How does a nanobody grip a surface that is part charged and part greasy? This site on an AHH domain-containing protein is largely helical, with acidic side chains, an arginine and nonpolar groups close together. A binder has to fit that shape without stranding a charge away from water.

Target: MAKVESKSGGKPLQKHHYATNKSKTYTHQLENVTKKYGLELDDTWNKELLPHQGRHPNAYHEYVLDRINEYDAIARGNKEIFLELFEGLKSEVRENPDMLYKEYWLKKK

Starting nanobody: QLQLVESGGGLVQAGGSMRLSCAASRNIDLYVVGWHRQAPGKQRELVAKIIEDSTYYADSVKGRFTISRDNTKNTVYLQMNSLKVEDTAVYYCAARGVGSRSYYWGQGTQVTVSS

Here is the predicted structure of the unmutated complex.
């Protein structure tokens, strides 16, 4: 059951691609990994309705790419293991929606 | 929990080599283990990391530093060659389970590169 909560800060529920399919810089790099598993970025494994708005910072996309590379190193072509690890990333973003915005990453610098 | 102990730091001339060791208190399979460094007045930065057979290097150290591991000794190494004065920093070993956000940190070891 998807949880829709007050942490939205008034933002609309909109479809979020955890691994971006709309970036000149990142999408190809993400696909180089996910295609090994027969996964398309526009498929349900990578999407969820979340309270968010606008484009997300490069730091977020770099974080996702870094994590996907880690998952690939562990899963070694096993789709079920990769997807199980990816669920952890999805949970992290759901619990920390500020990760979708620039201010979060500026504090990390 | 997991404890990390760094060793191998010290004083070295520019152009020299040094090897750092990070001994883990238990098996480090399925951990991302990395070396970070912090120079005076600067923020801590990732230098290199390893997970399984996959490695990453910061641009500033590519070709000069090599990260490796020995799983029989639960130890990760950083071989530092062609050292520069700007490599002077406290070097920290850090580890994170792949599904976790929480890092375990070592105490740090000083590396000083003299010209």
């Amino acid at each position: 059951m998807a949880k829709v909560e007050s942490k939205s800060g008034g933002k609309p529920l909109q479809k979020h691609h955890y691994a971006t399919n709309k970036s000149k810089t990142y999408t190809h790099q993400l696909e180089n990994v996910t295609k090994k598993y027969g996964l398309e970025l526009d498929d349900t494994w990578n999407k969820e309705l979340l309270p968010h708005q606008g484009r997300h910072p490069n730091a977020y996309h770099e974080y996702v790419l870094d994590r996907i590379n880690e998952y690939d190193a562990i899963a070694r072509g096993n789709k079920e293991i990769f997807l199980e690890l990816f669920e952890g990333l999805k949970s992290e973003v759901r619990e920390n929606p500020d990760m979708l915005y620039k201010e979060y990453w500026l504090k990390k610098k | 929990q997991l404890q990390l102990v760094e060793s191998g730091g010290g004083l070295v001339q520019a152009g020299g080599s040094m090897r750092l060791s990070c001994a883990a208190s238990r098996n480090i399979d399925l951990y991302v283990v990395g070396w970070h460094r912090q120079a005076p007045g600067k923020q801590r930065e990732l230098v290199a990391k390893i997970i399984e057979d996959s490695t990453y290097y910061a641009d500033s150290v590519k070709g000069r530093f090599t990260i490796s591991r020995d799983n029989t000794k639960n130890t990760v190494y950083l071989q530092m060659n062609s050292l520069k004065v700007e490599d002077t920093a406290v070097y920290y070993c850090a580890a994170r389970g792949v599904g976790s956000r929480s890092y375990y940190w070592g105490q740090g070891t000083q590396v000083t590169v003299s010209s």

The structures and binding effects described here may be plausible, but all are computed and none is measured. Numbering runs sequentially along each chain, not by an antibody scheme. Mutations are always in the binder, and each round is compared with the current lead.

Q: Would R to W at position 96, in CDR3, strengthen the binder's grip? The starting design has no reliable placement on the target, so this arginine's partners are unknown.

A: No, the predicted grip weakens. The variant cannot be placed reliably either, so contacts offer no explanation.

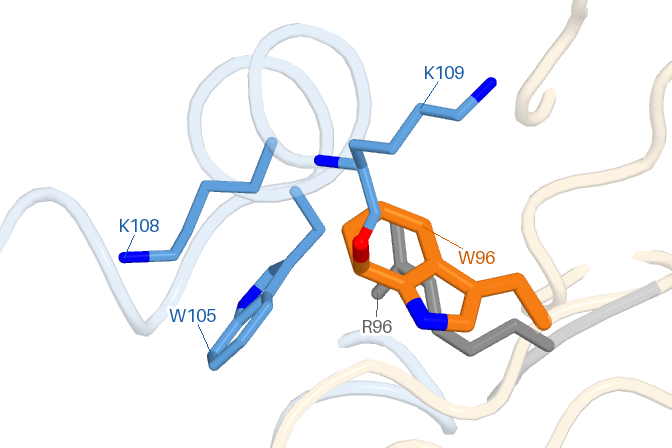
R to W at position 96 near target W105, K108 and K109, with the old binder laid onto the new pose (old side chain gray, new orange, target blue). Only one of the repeated predictions is pictured each time, with dashes for its possible hydrogen bonds; only those that persist from model to model count as bonds in the text.

Q: Is the effect of R to N at position 96 on affinity positive, negative, or null?

A: Negative, as modelled. The pose stays uncertain, though losing arginine's charge or reach may matter. The starting design remains the current lead.

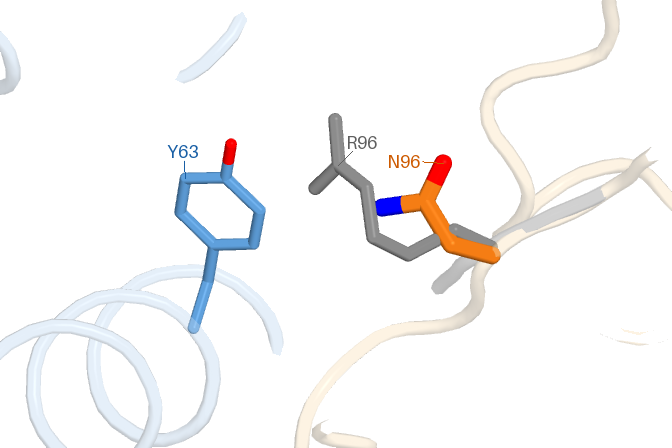
R to N at position 96 near target Y63, with the old binder laid onto the new pose.

Q: True or false: Y to K at position 56, a CDR2 site with no established partners, makes binding less tight.

A: False; predicted binding is tighter, and this becomes the current lead. A credible pose appears, with K56 forming a salt bridge to target D66. The charge pair probably helps anchor the binder.

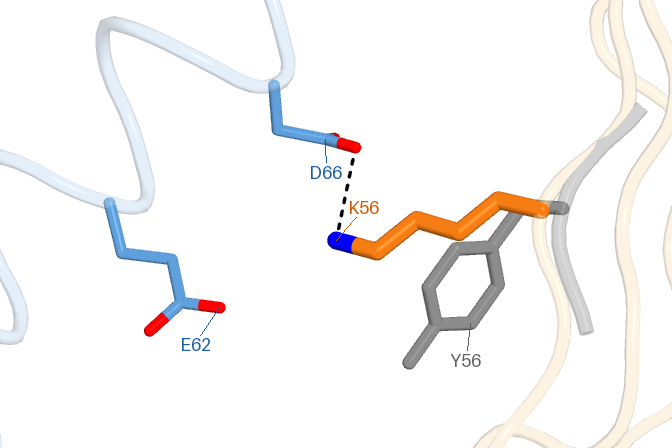
Y to K at position 56, with target E62 and D66.

Q: Binder R96 now forms a salt bridge with target E70 but lies near the like charge of target R67. Would R to W at position 96 strengthen the grip in this setting?

A: No, the computed grip is far weaker, and the pose becomes uncertain. The salt bridge apparently outweighs any repulsion, and the bulky indole may also fit poorly.

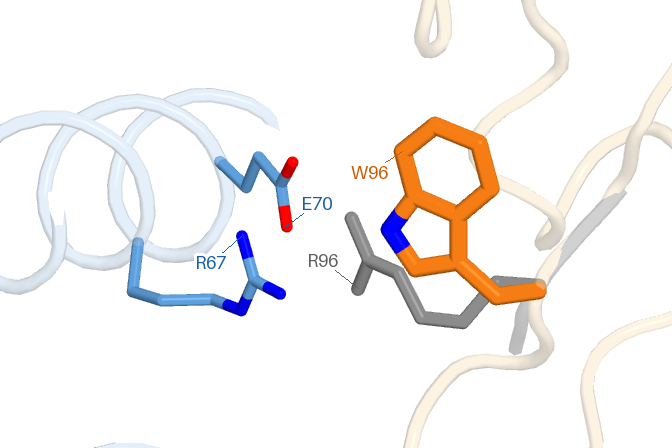
R to W at position 96, overlaid on the earlier pose beside target R67 and E70.

Q: In CDR3, R101 rests against target E92. Is the effect of R to I at position 101 positive, negative, or null?

A: About null, by prediction, and the mutation is not kept. I101 also rests against E92, suggesting that this contact needs no positive charge.

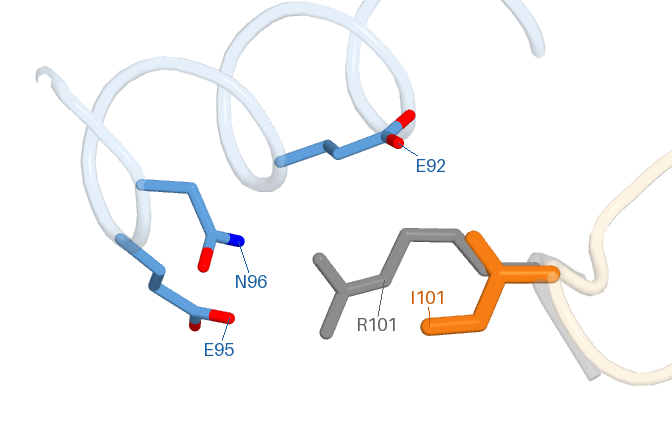
R to I at position 101, with target E92, E95 and N96.

Q: In CDR1, V32 sits against target E70. True or false: V to R at position 32 loosens binding.

A: True, modelled binding is much looser, with no dependable pose. Arginine could in principle pair with glutamate, but it is probably too large for this space.

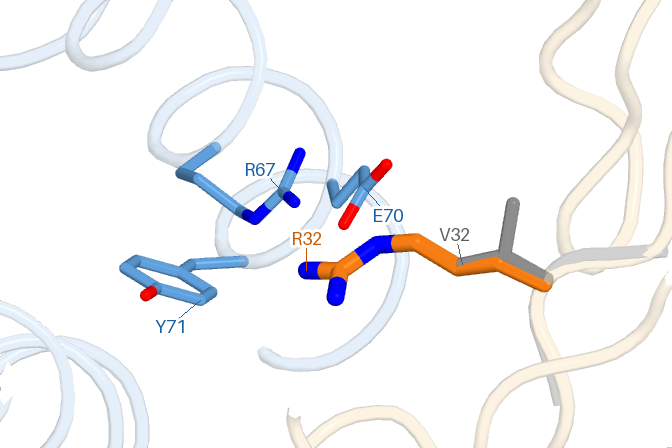
V to R at position 32, overlaid on the earlier pose beside target R67, E70 and Y71.

Q: Would V to Y at position 32, at that same contact with target E70, strengthen the grip?

A: No, the predicted grip weakens sharply and the placement is unclear. A charged and a neutral large residue both fare badly, which points to size. V32 stays.

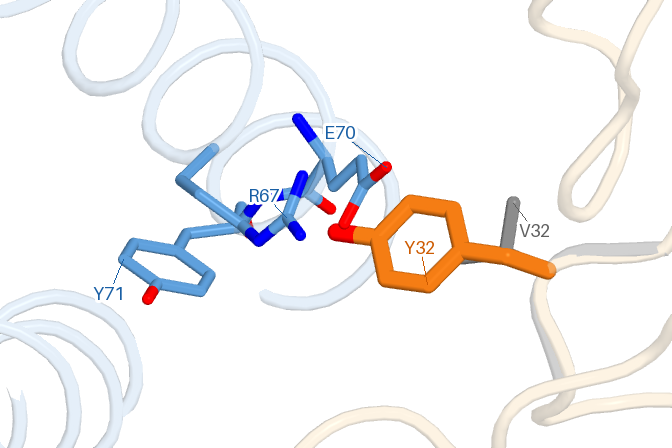
V to Y at position 32, overlaid on the earlier pose beside target R67, E70 and Y71.

Q: This round combines Y to F at position 31, E to L at position 52 and V to L at position 98. Y31 in CDR1 has no lasting partner, E52 in CDR2 touches target A73 and I74 and pairs with target R76, and V98 in CDR3 nestles against target Y71 and I74. Is the effect positive, negative, or null?

A: Strongly negative, as computed. No trustworthy pose remains, and this round alone cannot apportion the loss.

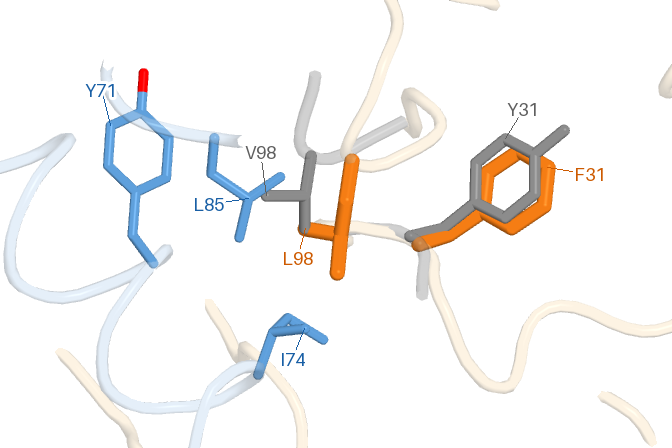
V to L at position 98 and Y to F at position 31, overlaid on the earlier pose with target Y71, I74 and L85.

Q: True or false: G to D at position 97, V to L at position 98 and R to I at position 101 together loosen binding. Within CDR3, G97 has no persistent contact, V98 meets target Y71 and I74, and R101 meets target E92.

A: True, predicted binding is far looser and the pose is unresolved. The position 101 mutation changes little alone, so suspicion falls on the other two.

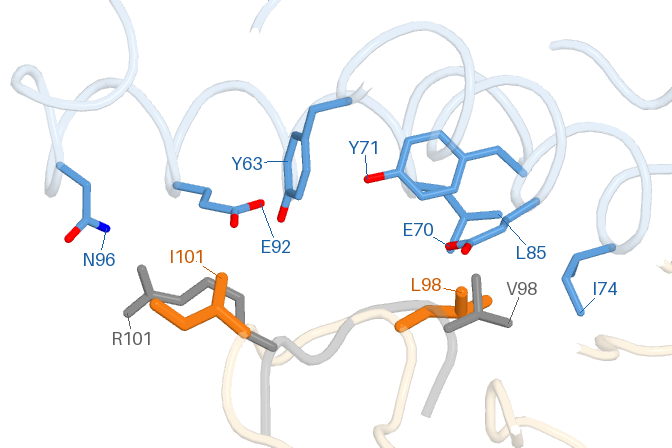
V to L at position 98 and R to I at position 101, with target residues including Y71, I74, L85 and E92.

Q: Would K to R at position 49, S to D at position 54 and V to L at position 98 strengthen the grip? In CDR2, K49 forms salt bridges with target D66 and E70 near target R67, while S54 grazes target A73. V98 lies against target Y71 and I74.

A: No, the modelled grip is much weaker, with no settled placement. An aspartate near an acidic helix could be unfavorable, but its effect is not isolated.

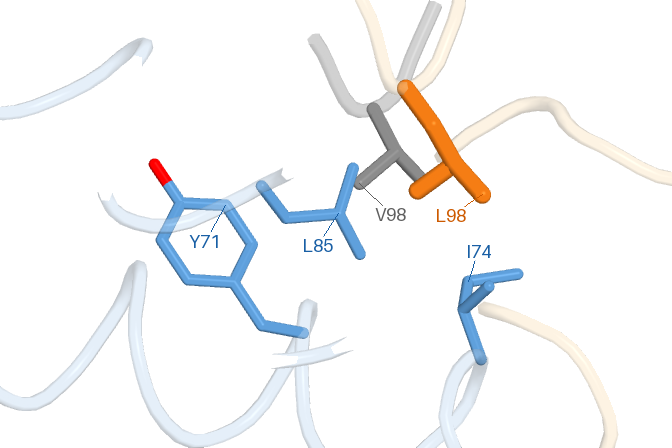
V to L at position 98, overlaid on the earlier pose with target Y71, I74 and L85.

Q: Is the effect of R to K at position 96, the partner of target E70, positive, negative, or null?

A: Heavily negative in the prediction, and the pose is unreliable. Lysine keeps the charge, so arginine's longer reach and flat, hydrogen-bonding guanidinium group probably matter too.

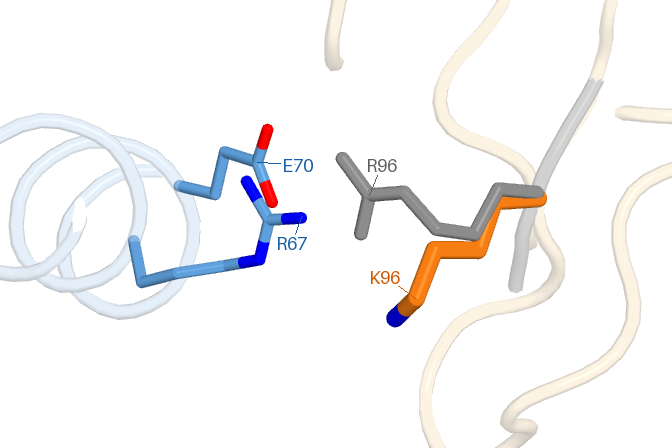
R to K at position 96, overlaid on the earlier pose beside target R67 and E70.

Q: True or false: R to E at position 96, reversing the charge beside target R67 and E70, loosens binding.

A: True, computed binding is far looser, without a clear pose. Glutamate might attract R67, but it gives up the salt bridge and likely repels E70. The binder keeps R96.

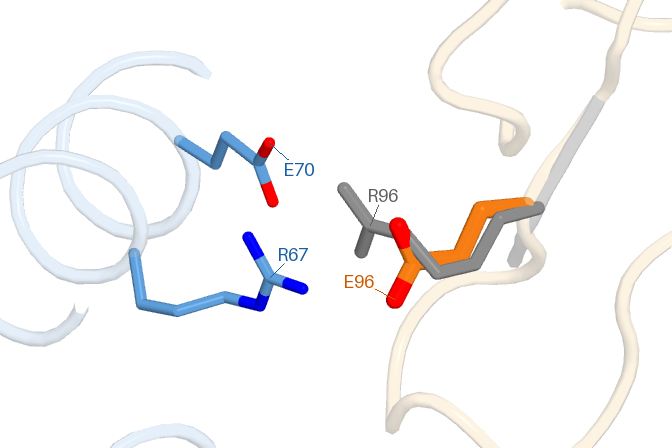
R to E at position 96, overlaid on the earlier pose beside target R67 and E70.

Q: Would V to L at position 98 alone, where valine meets target Y71 and I74, strengthen the grip?

A: No, the predicted grip weakens greatly and the placement is uncertain. Leucine is longer and branches farther out, which a snug site may not tolerate. This could suffice to explain the three combinations containing it, leaving their other mutations unjudged. None of these variants is kept.

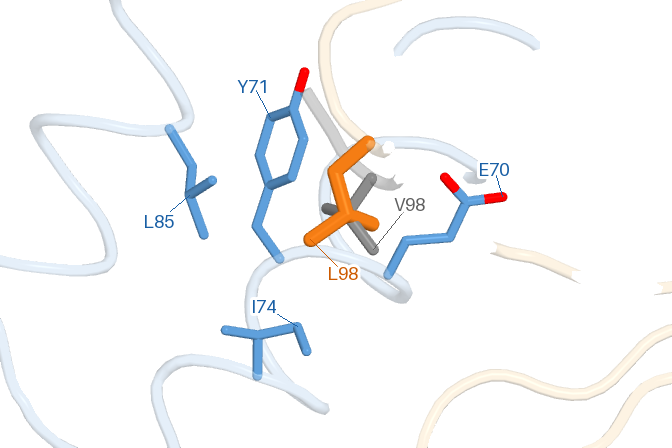
V to L at position 98, with target E70, Y71, I74 and L85.

Q: In CDR3, G99 has no consistent partner. Is the effect of G to N at position 99 positive, negative, or null?

A: Positive, as modelled, and N99 joins K56 in the current lead. It hydrogen-bonds to target R67, Y71 and the backbone of L85, and fits against target Y71 and G88. Binder K49 also no longer lies close to the like charge of R67. The amide likely satisfies polar groups that glycine cannot reach.

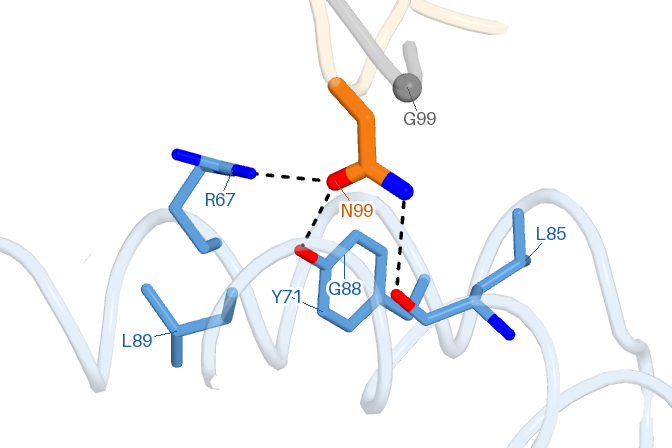
G to N at position 99, with target R67, Y71, L85, G88 and L89.

Q: True or false: N to L at position 99, replacing the amide bonded to target R67, Y71 and L85, loosens binding.

A: True, expected binding is much looser, and no firm pose emerges. Leucine is similar in size but its side chain cannot hydrogen-bond, so filling the space seems insufficient. N99 stays.

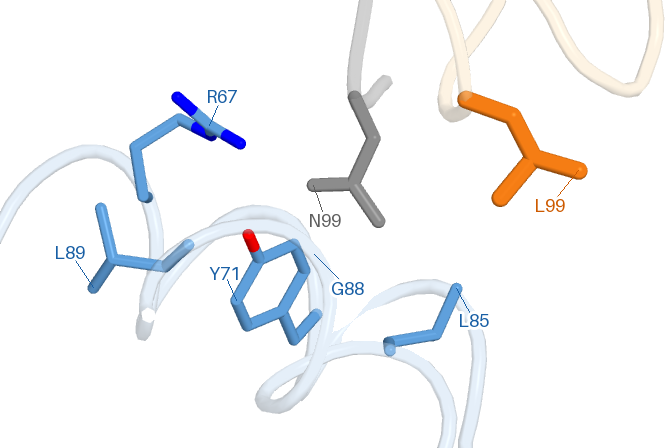
N to L at position 99, overlaid on the earlier pose with target R67, Y71, L85, G88 and L89.

Q: Would E to L at position 52, S to Y at position 54 and R to I at position 101 strengthen the grip? E52 touches target A73 and I74 and pairs with target R76. S54 brushes target N69 and A73, while R101 leans on target E92 and hydrogen-bonds to target N96.

A: Yes, predicted binding strengthens, and all three are kept. L52 loses the salt bridge but still covers A73 and I74. Y54 hydrogen-bonds to target D66 and lies along target N69 and E70, while I101 has no lasting contact. Tyrosine's reach and leucine's nonpolar match are plausible reasons, but neither is tested alone.

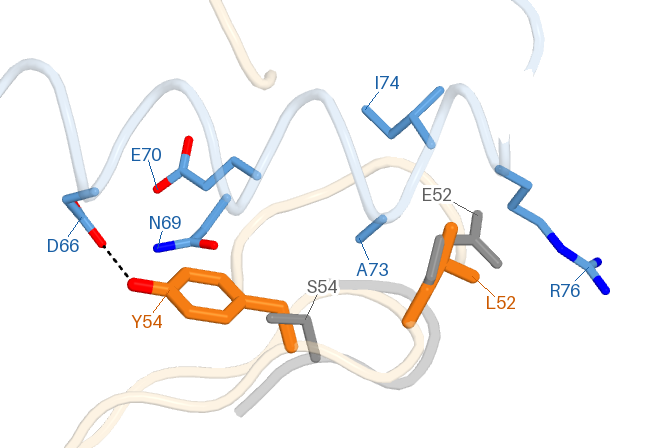
E to L at position 52 and S to Y at position 54, with target D66, N69, E70, A73, I74 and R76.

The best design in the series carries L52, Y54, K56, N99 and I101, and is predicted to bind far better than the start.

Its sequence: QLQLVESGGGLVQAGGSMRLSCAASRNIDLYVVGWHRQAPGKQRELVAKIILDYTKYADSVKGRFTISRDNTKNTVYLQMNSLKVEDTAVYYCAARGVNSISYYWGQGTQVTVSS

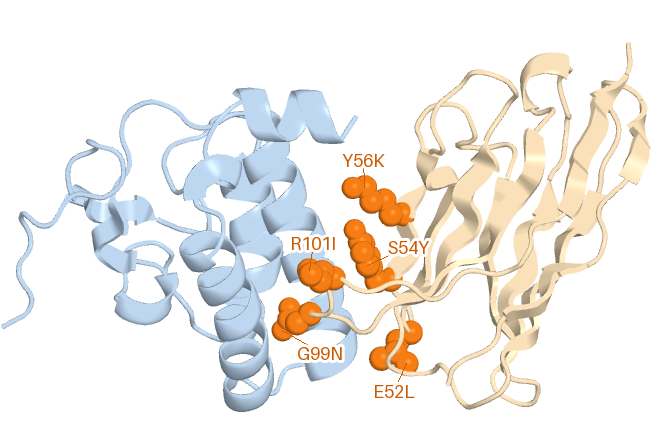
The whole final complex, with the target pale blue, the binder pale orange and side chains that differ from the start as orange spheres.

The predictions favor a binder that meets target D66 and E70 with positive charge: lysines at positions 49 and 56, and specifically arginine at 96. They favor compact valines at 32 and 98, with nonpolar L30, I51 and L52 gathered around target I74. Hydrogen bonds come from asparagine at 99 and tyrosine at 54, though Y54 and L52 are supported only as part of a combination. Position 101 appears to contribute little.

They argue against large residues at 32, against W, N, K or E at 96, and against leucine at 98 or 99. At the center of this interface, even a mutation that preserves charge or hydrophobicity can carry a large predicted cost.